Nanobody variants against a COX assembly mitochondrial protein

The target was a COX assembly mitochondrial protein from Chlamydomonadales, an order of green algae. The site was a mostly helical surface with a mix of aromatic, aliphatic and polar side chains. All structures and binding outcomes here were computed rather than measured.

Target sequence: MAATATDTVASGLVRSGAEAVEDSHVSPHARNKIVLKLSRIGEERCKSFIEDFNLCCKGRSFGQIFCKGKYNASQECIHRYMNEANFELVARRWISAGRPRKPDWGELLAGVQEEGDRLGRGAAERAGAAKS

Starting nanobody (VHH): QVQLVESGGGSVQPGGSLRLSCVVSGYSFLLRSVGWFRQVPGKGLEWVSGIDVLEGSTYYADSVKGRFTISQDNAKNTVYLQMNSLKPEDTAMYYCAADYRFIPGFPFAEYWGKGTQVTVSS

Folding the sequences together gives this model.
Amino acid sequence: MAATATDTVASGLVRSGAEAVEDSHVSPHARNKIVLKLSRIGEERCKSFIEDFNLCCKGRSFGQIFCKGKYNASQECIHRYMNEANFELVARRWISAGRPRKPDWGELLAGVQEEGDRLGRGAAERAGAAKS
Amino acid sequence: QVQLVESGGGSVQPGGSLRLSCVVSGYSFLLRSVGWFRQVPGKGLEWVSGIDVLEGSTYYADSVKGRFTISQDNAKNTVYLQMNSLKPEDTAMYYCAADYRFIPGFPFAEYWGKGTQVTVSS
């Protein structure tokens, strides 16, 4: 009907017919929900780094020179949880579950915290081993 | 990779209005905050306004509160800065910036646009 009038029909037909191509369509709404869930994990697990950065900047005009290291440490911690691999993992699980409106987030997020925690332990061990 | 493209800058008389747009493109799957910074030549970056695009909360520097309004249109992946009652001291290069977390008032962000000039003069 009218859907084909303004559509790149060849592209659409190839995608629907070739579903073997990575179907990674994630609506803006779904993307925002996934990002919020990953953000909550990151903020929770990295709270001490975030607090250290905030305390460093307290009472300083533009603490960016003095506090860049603490900003970087907090971002490094955040990226253990909020990264492209985790987004793609959760997005694929959501797609595989049929793109539910109310997904089981415990299942979709399984392993995300644990992997980030493992990466953080590895980083701490390397930092401790490299200096006093 | 995230790209931020600003538009809507220009010249306007004092008291006038402009609306800046920031279009977020690429698969920006991790962004939580989008905000506006400005830079007057010879001065550092000044945070102007920010929005938590996931929860919708908006924040403003005291110097623009009541005159500027930040908003978002998720369907267009766009964040707007409506600037009313413009003053000569608002003249600056305006940058859109984005980050994985929300840190209002700090001049830190992971992604930056190239900027759009706003000039307020008679």
């Amino acid at each position: 009907m009218a859907a084909t009038a303004t559509d790149t029909v060849a592209s659409g037909l190839v995608r629907s017919g070739a579903e073997a191509v990575e179907d990674s369509h994630v609506s803006p709404h779904a993307r925002n929900k996934i990002v919020l869930k990953l953000s909550r994990i990151g903020e929770e697990r990295c709270k001490s780094f975030i607090e250290d950065f905030n305390l460093c900047c307290k009472g300083r005009s533009f603490g960016q020179i003095f506090c860049k290291g603490k900003y970087n440490a907090s971002q490094e911690c955040i990226h253990r949880y909020m990264n492209e691999a985790n987004f793609e993992l959760v997005a694929r699980r959501w797609i595989s579950a049929g793109r539910p409106r109310k997904p089981d987030w415990g299942e979709l997020l399984a392993g995300v915290q644990e992997e980030g925690d493992r990466l953080g332990r590895g980083a701490a061990e390397r930092a401790g081993a490299a200096k006093s | 990779q995230v790209q931020l493209v600003e538009s809507g800058g220009g010249s306007v008389q004092p008291g006038g209005s402009l609306r800046l747009s920031c279009v977020v493109s690429g698969y920006s799957f991790l962004l939580r905050s989008v905000g506006w910074f400005r830079q007057v030549p010879g001065k550092g970056l000044e945070w102007v306004s920010g929005i938590d695009v996931l929860e919708g909360s908006t924040y403003y520097a005291d110097s623009v509160k009541g005159r500027f309004t930040i908003s978002q249109d998720n369907a267009k992946n766009t964040v707007y800065l409506q600037m009313n009652s413009l003053k000569p001291e608002d003249t600056a290069m305006y940058y859109c910036a984005a980050d994985y977390r929300f840190i209002p008032g700090f001049p830190f962000a992971e992604y930056w646009g190239k900027g759009t000039q706003v000039t307020v003069s008679s």

Residues are numbered sequentially along each chain, not by an antibody scheme. Each trial changed the best binder so far, called the parent, and was compared with it.

Once V53P was introduced in CDR2, the nanobody became a weaker binder in the prediction. Its Val53 had no steady target contact, and the variant could not be placed reliably, so contacts did not explain the loss. Proline may have distorted the loop.

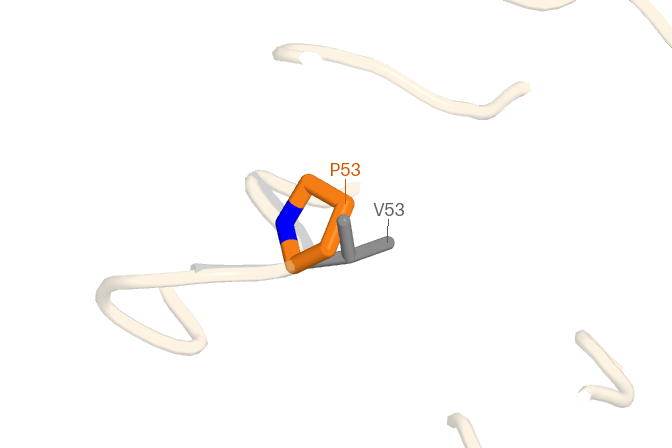
V53P laid onto the parent's pose, with the old side chain gray and the new one orange; target residues, blue in close-ups, are too distant to appear. Each close-up shows one of several predicted models, with close polar atoms joined by dashes; the text follows the consensus of the predictions, so the two can differ.

For L54Q in CDR2 with P107M and F108E in CDR3, the model expected binding to fall. The parent's Leu54 lay against target Asn32, Val35 and Leu36, its Pro107 grazed target Gln64, and its Phe108 met target Phe53, Gln64 and Tyr71. No dependable pose emerged. Making two hydrophobic side chains polar probably cost packing, though no single change could be blamed.

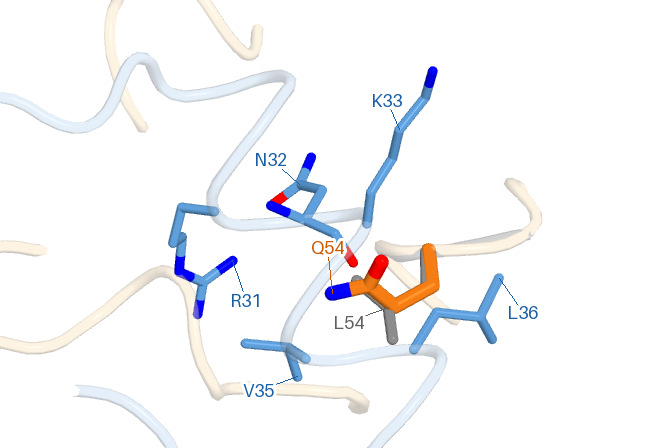
L54Q laid onto the parent's pose, near target Asn32, Val35 and Leu36.

The binder with F108Y was predicted to bind less avidly than the parent. Tyrosine added only a hydroxyl to the ring that had rested on target Phe53, Gln64 and Tyr71. That group may have lacked a partner in this parent, but the variant's placement was too uncertain to tell.

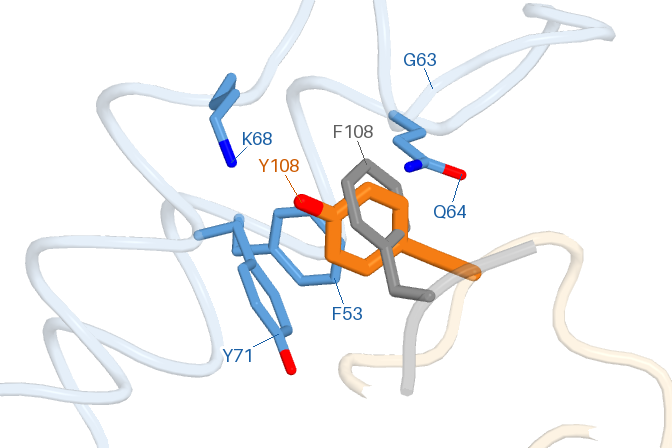
F108Y with target Phe53, Gln64, Lys68 and Tyr71.

The computed effect of E110T in CDR3 was a reduction in binding. The binder's Glu110 had hydrogen-bonded to target Gln75. The shorter, uncharged threonine plausibly could not keep that bond, although there was no trustworthy pose to check.

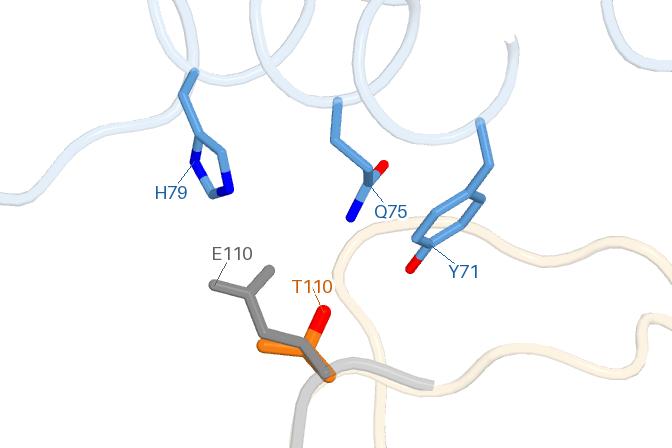
E110T laid onto the parent's pose, near target Tyr71, Gln75 and His79.

Y100R in CDR3 was modelled as strongly favorable. The binder's Tyr100 had leaned on target His79. In a shifted pose, Arg100 kept that packing and added hydrogen bonds to His79 and the backbone of target Met82. Arginine's long stem and donor-rich tip probably let it do both jobs. This variant became the parent.

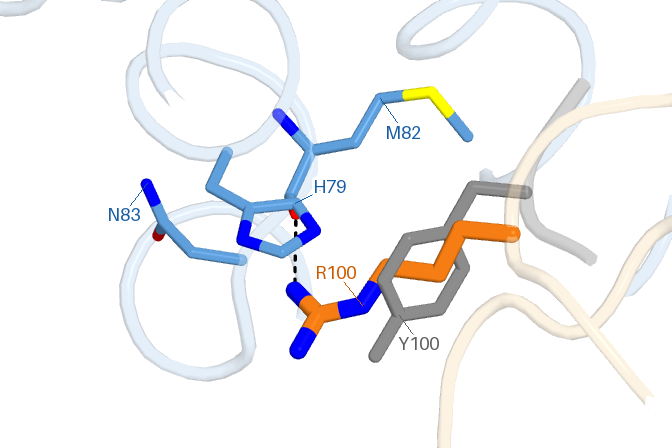
Y100R with target His79, Met82 and Asn83.

Once S28T in CDR1, R100Y and F108P were introduced, predicted binding became far weaker, with no clear pose. The binder's Ser28 had no steady contact, but the other changes removed the arginine bonded to target His79 and Met82 and the ring now seated among target Phe53, Gln64, Cys67, Lys68 and Tyr71. Those losses were the likelier causes, in unknown shares.

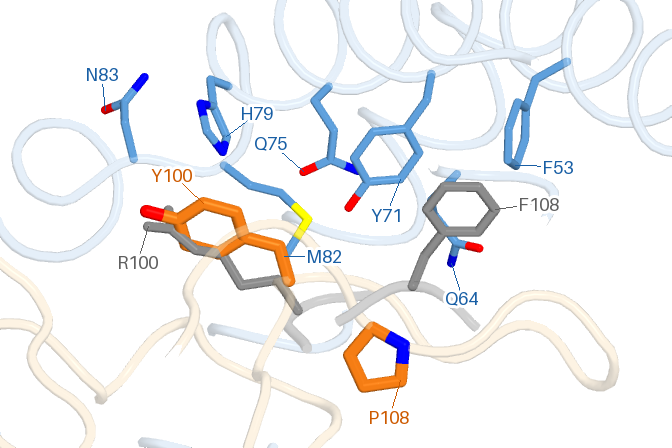
R100Y and F108P with target Phe53, Tyr71, His79 and Met82.

For F106K in CDR3, the model expected binding to rise. The parent's Phe106 touched only target Cys57, whereas Lys106 lay along target Phe53, Asn54 and Cys57. A flexible chain may have followed this surface better than a rigid ring. The pose also moved, bringing binder Leu30 against target Phe87. The change was kept.

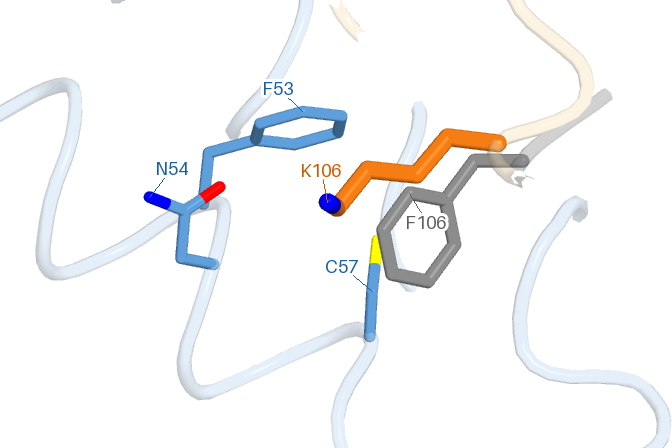
F106K with target Phe53, Asn54 and Cys57.

The binder with K106Y and F108M was expected to bind far less avidly than the parent. In an altered pose, its Tyr106 reached only target Cys57, as phenylalanine had. Its Met108 kept target Phe53, Gln64 and Tyr71 but lost Cys67 and Lys68. Thinner packing at either position could have contributed.

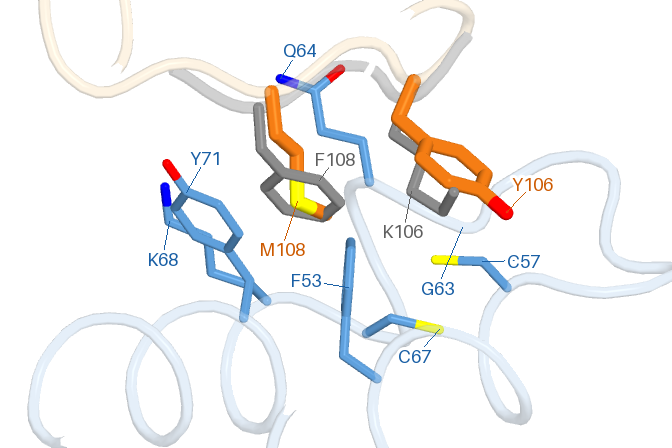
K106Y and F108M with target Phe53, Cys57, Gln64 and Tyr71.

The predicted effect of R100Y alone was a large reduction in binding. The pose shifted, and tyrosine still rested on target His79 and Met82, but the hydrogen bond to the Met82 backbone was gone. This mirrored Y100R and suggested that arginine's charged, hydrogen-bonding tip mattered beyond its packing.

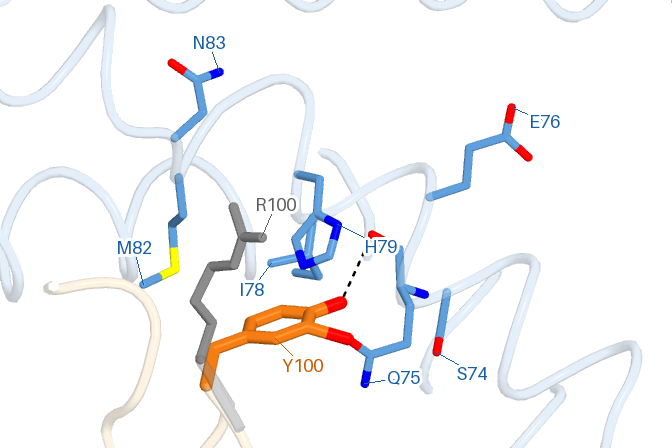
R100Y with target Ile78, His79, Met82 and Asn83.

L54N was modelled as strongly unfavorable. The binder's Leu54 had covered target Asn32, Val35 and Leu36, and the variant found no convincing pose. Asparagine is close to leucine in size but polar, so this largely aliphatic patch probably needed a hydrophobic partner.

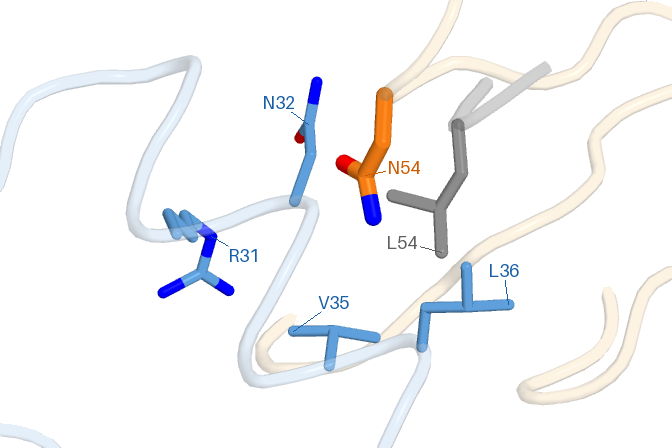
L54N with target Arg31, Asn32, Val35 and Leu36.

Once Y27R in CDR1 and R101I and I103R in CDR3 were introduced, the nanobody became a tighter binder in the prediction. Its Arg103 kept the contact of Ile103 with target Tyr71 and took over the hydrogen bonds from Arg101 to target Ser74 and Gln75. Its Ile101 retained target Ile78 and also reached Glu43 and Ile50. Binder Tyr27 had rested on target Glu84, while Arg27 only brushed Glu84 and Val21. As the pose adjusted, binder Glu55 gained packing with target Leu36 and a salt bridge to target Arg40. The CDR3 swap seemed to add hydrophobic contact without sacrificing polar bonds, but no change was tested alone. All three were carried forward.

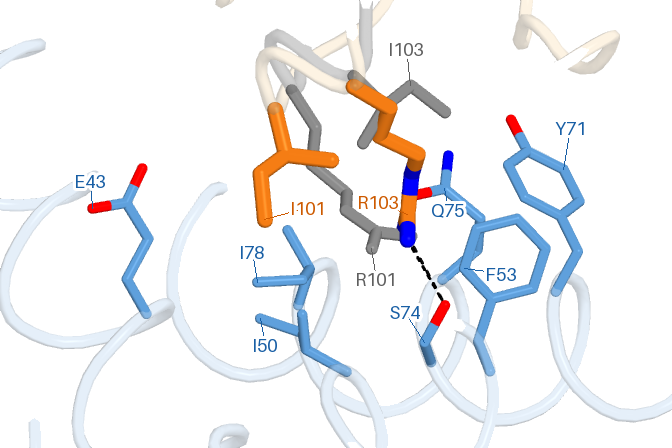
R101I and I103R with target Ile50, Tyr71, Ser74, Gln75 and Ile78.

For F108Y on this newer parent, the model expected binding to hold. In a shifted pose, tyrosine stayed against target Phe53, Cys67, Lys68 and Tyr71, lost packing with Gln64 and Ile65, and hydrogen-bonded to the backbone of Ile65, Cys67 and Lys68. Those bonds may have offset a cost that went uncompensated in the earlier parent. Phe108 stayed in the binder.

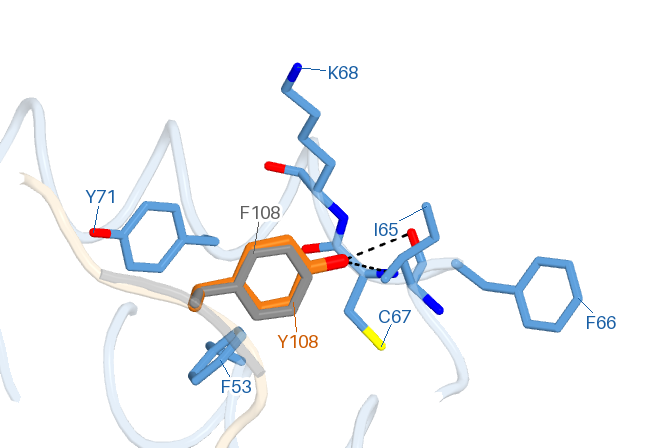
F108Y, with the parent laid onto the new pose, near target Ile65, Cys67 and Lys68.

The binder with L30F in CDR1, L54H and E110T was predicted to bind far less avidly than the parent. Its Leu30 had contacted target Met82 and Asn83, and its Leu54 the patch around target Val35. Its Glu110 had hydrogen bonds to target Gln75 and His79 and a backbone bond with target Tyr71. The variant's pose was uncertain. E110T and a polar residue at position 54 had each hurt before, so the part played by L30F remained unknown.

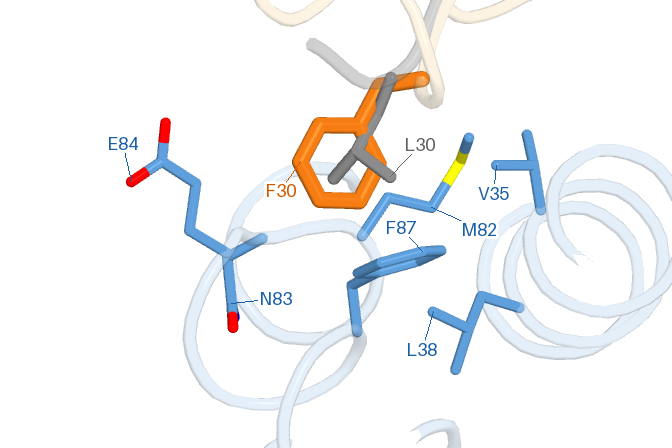
L30F with target Met82, Asn83, Glu84 and Phe87.

The computed effect of I101M with F102I in CDR3 was an improvement in binding. The binder's Met101 met target Glu43, Ile50 and Ile78 just as isoleucine had, and neither residue at position 102 touched the target steadily. The contacts therefore did not explain the gain. Both changes passed into the parent.

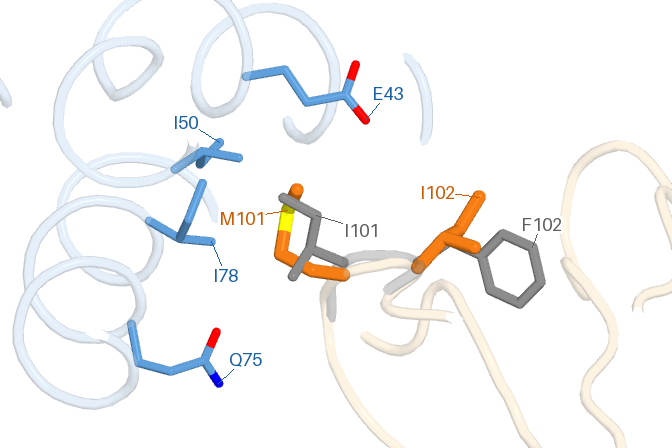
I101M and F102I with target Glu43, Ile50, Gln75 and Ile78.

F108L had essentially no effect on predicted binding. Leucine kept target Phe53, Gln64, Lys68 and Tyr71 but lost Ile65. With the pose moved, binder Lys106 gained target Asn54 and binder Pro107 gained target Cys57 and Gly63, while binder Arg27 lost a salt bridge to target Glu84 and binder Arg103 left target Phe53. Gains and losses apparently balanced, and the parent was retained.

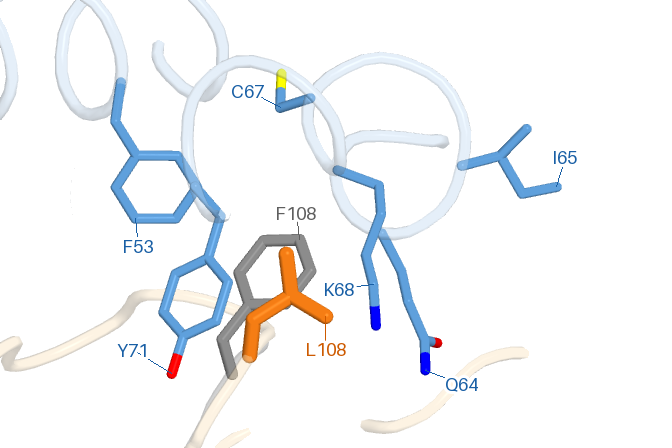
F108L with target Phe53, Gln64, Ile65, Lys68 and Tyr71.

Once F108R was introduced, modelled binding became far weaker. Phenylalanine had nestled among target Phe53, Gln64, Ile65, Lys68 and Tyr71, whereas arginine made no lasting contact. The pose changed, and binder Arg103 lost target Phe53. A charged group was probably too costly to bury in this pocket.

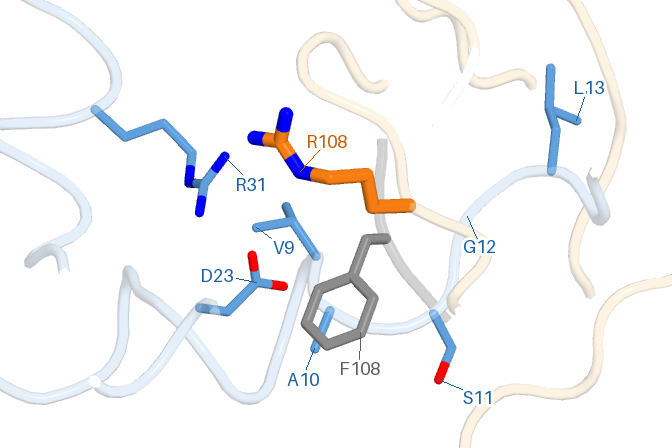
F108R, with the parent laid onto the new pose, near target Val9, Leu13, Asp23 and Arg31.

The best design came from the I101M and F102I trial. It differed from the start by Y27R, Y100R, R101M, F102I, I103R and F106K, and was predicted to bind far better, with a confidently modelled interface.

Final sequence: QVQLVESGGGSVQPGGSLRLSCVVSGRSFLLRSVGWFRQVPGKGLEWVSGIDVLEGSTYYADSVKGRFTISQDNAKNTVYLQMNSLKPEDTAMYYCAADRMIRPGKPFAEYWGKGTQVTVSS

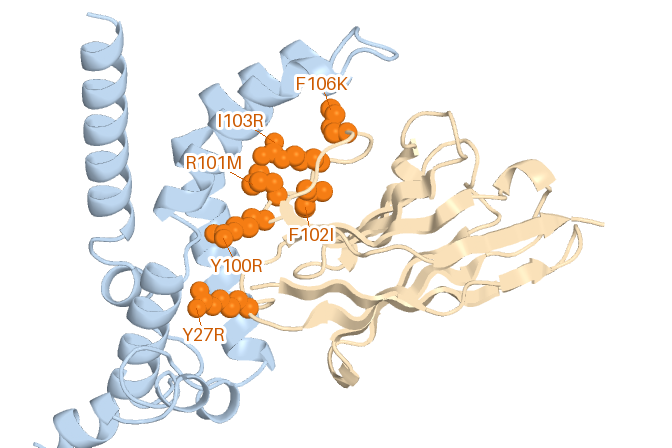
The final complex, with the target pale blue, the binder pale orange and side chains that differ from the start as orange spheres.

Overall, the predictions favored an interface carried mainly by CDR3. They preferred arginine at binder position 100, bonding to target His79 and Met82, and lysine over an aromatic ring at 106, beside target Phe53 and Cys57. Binder position 108 suited a bulky, uncharged side chain against target Phe53 and Tyr71: phenylalanine or leucine, with tyrosine tolerated in only one of two parents. Binder Met101 near target Ile50 and Ile78, and binder Arg103 bonding to target Ser74 and Gln75, were favored as parts of combined changes. The predictions also supported keeping the binder's hydrophobic Leu54 on target Val35 and Leu36, and its Glu110 within reach of target Gln75. In the binder, they disfavored proline at 53, polar residues at 54, tyrosine at 100, a charge at 108 and threonine at 110.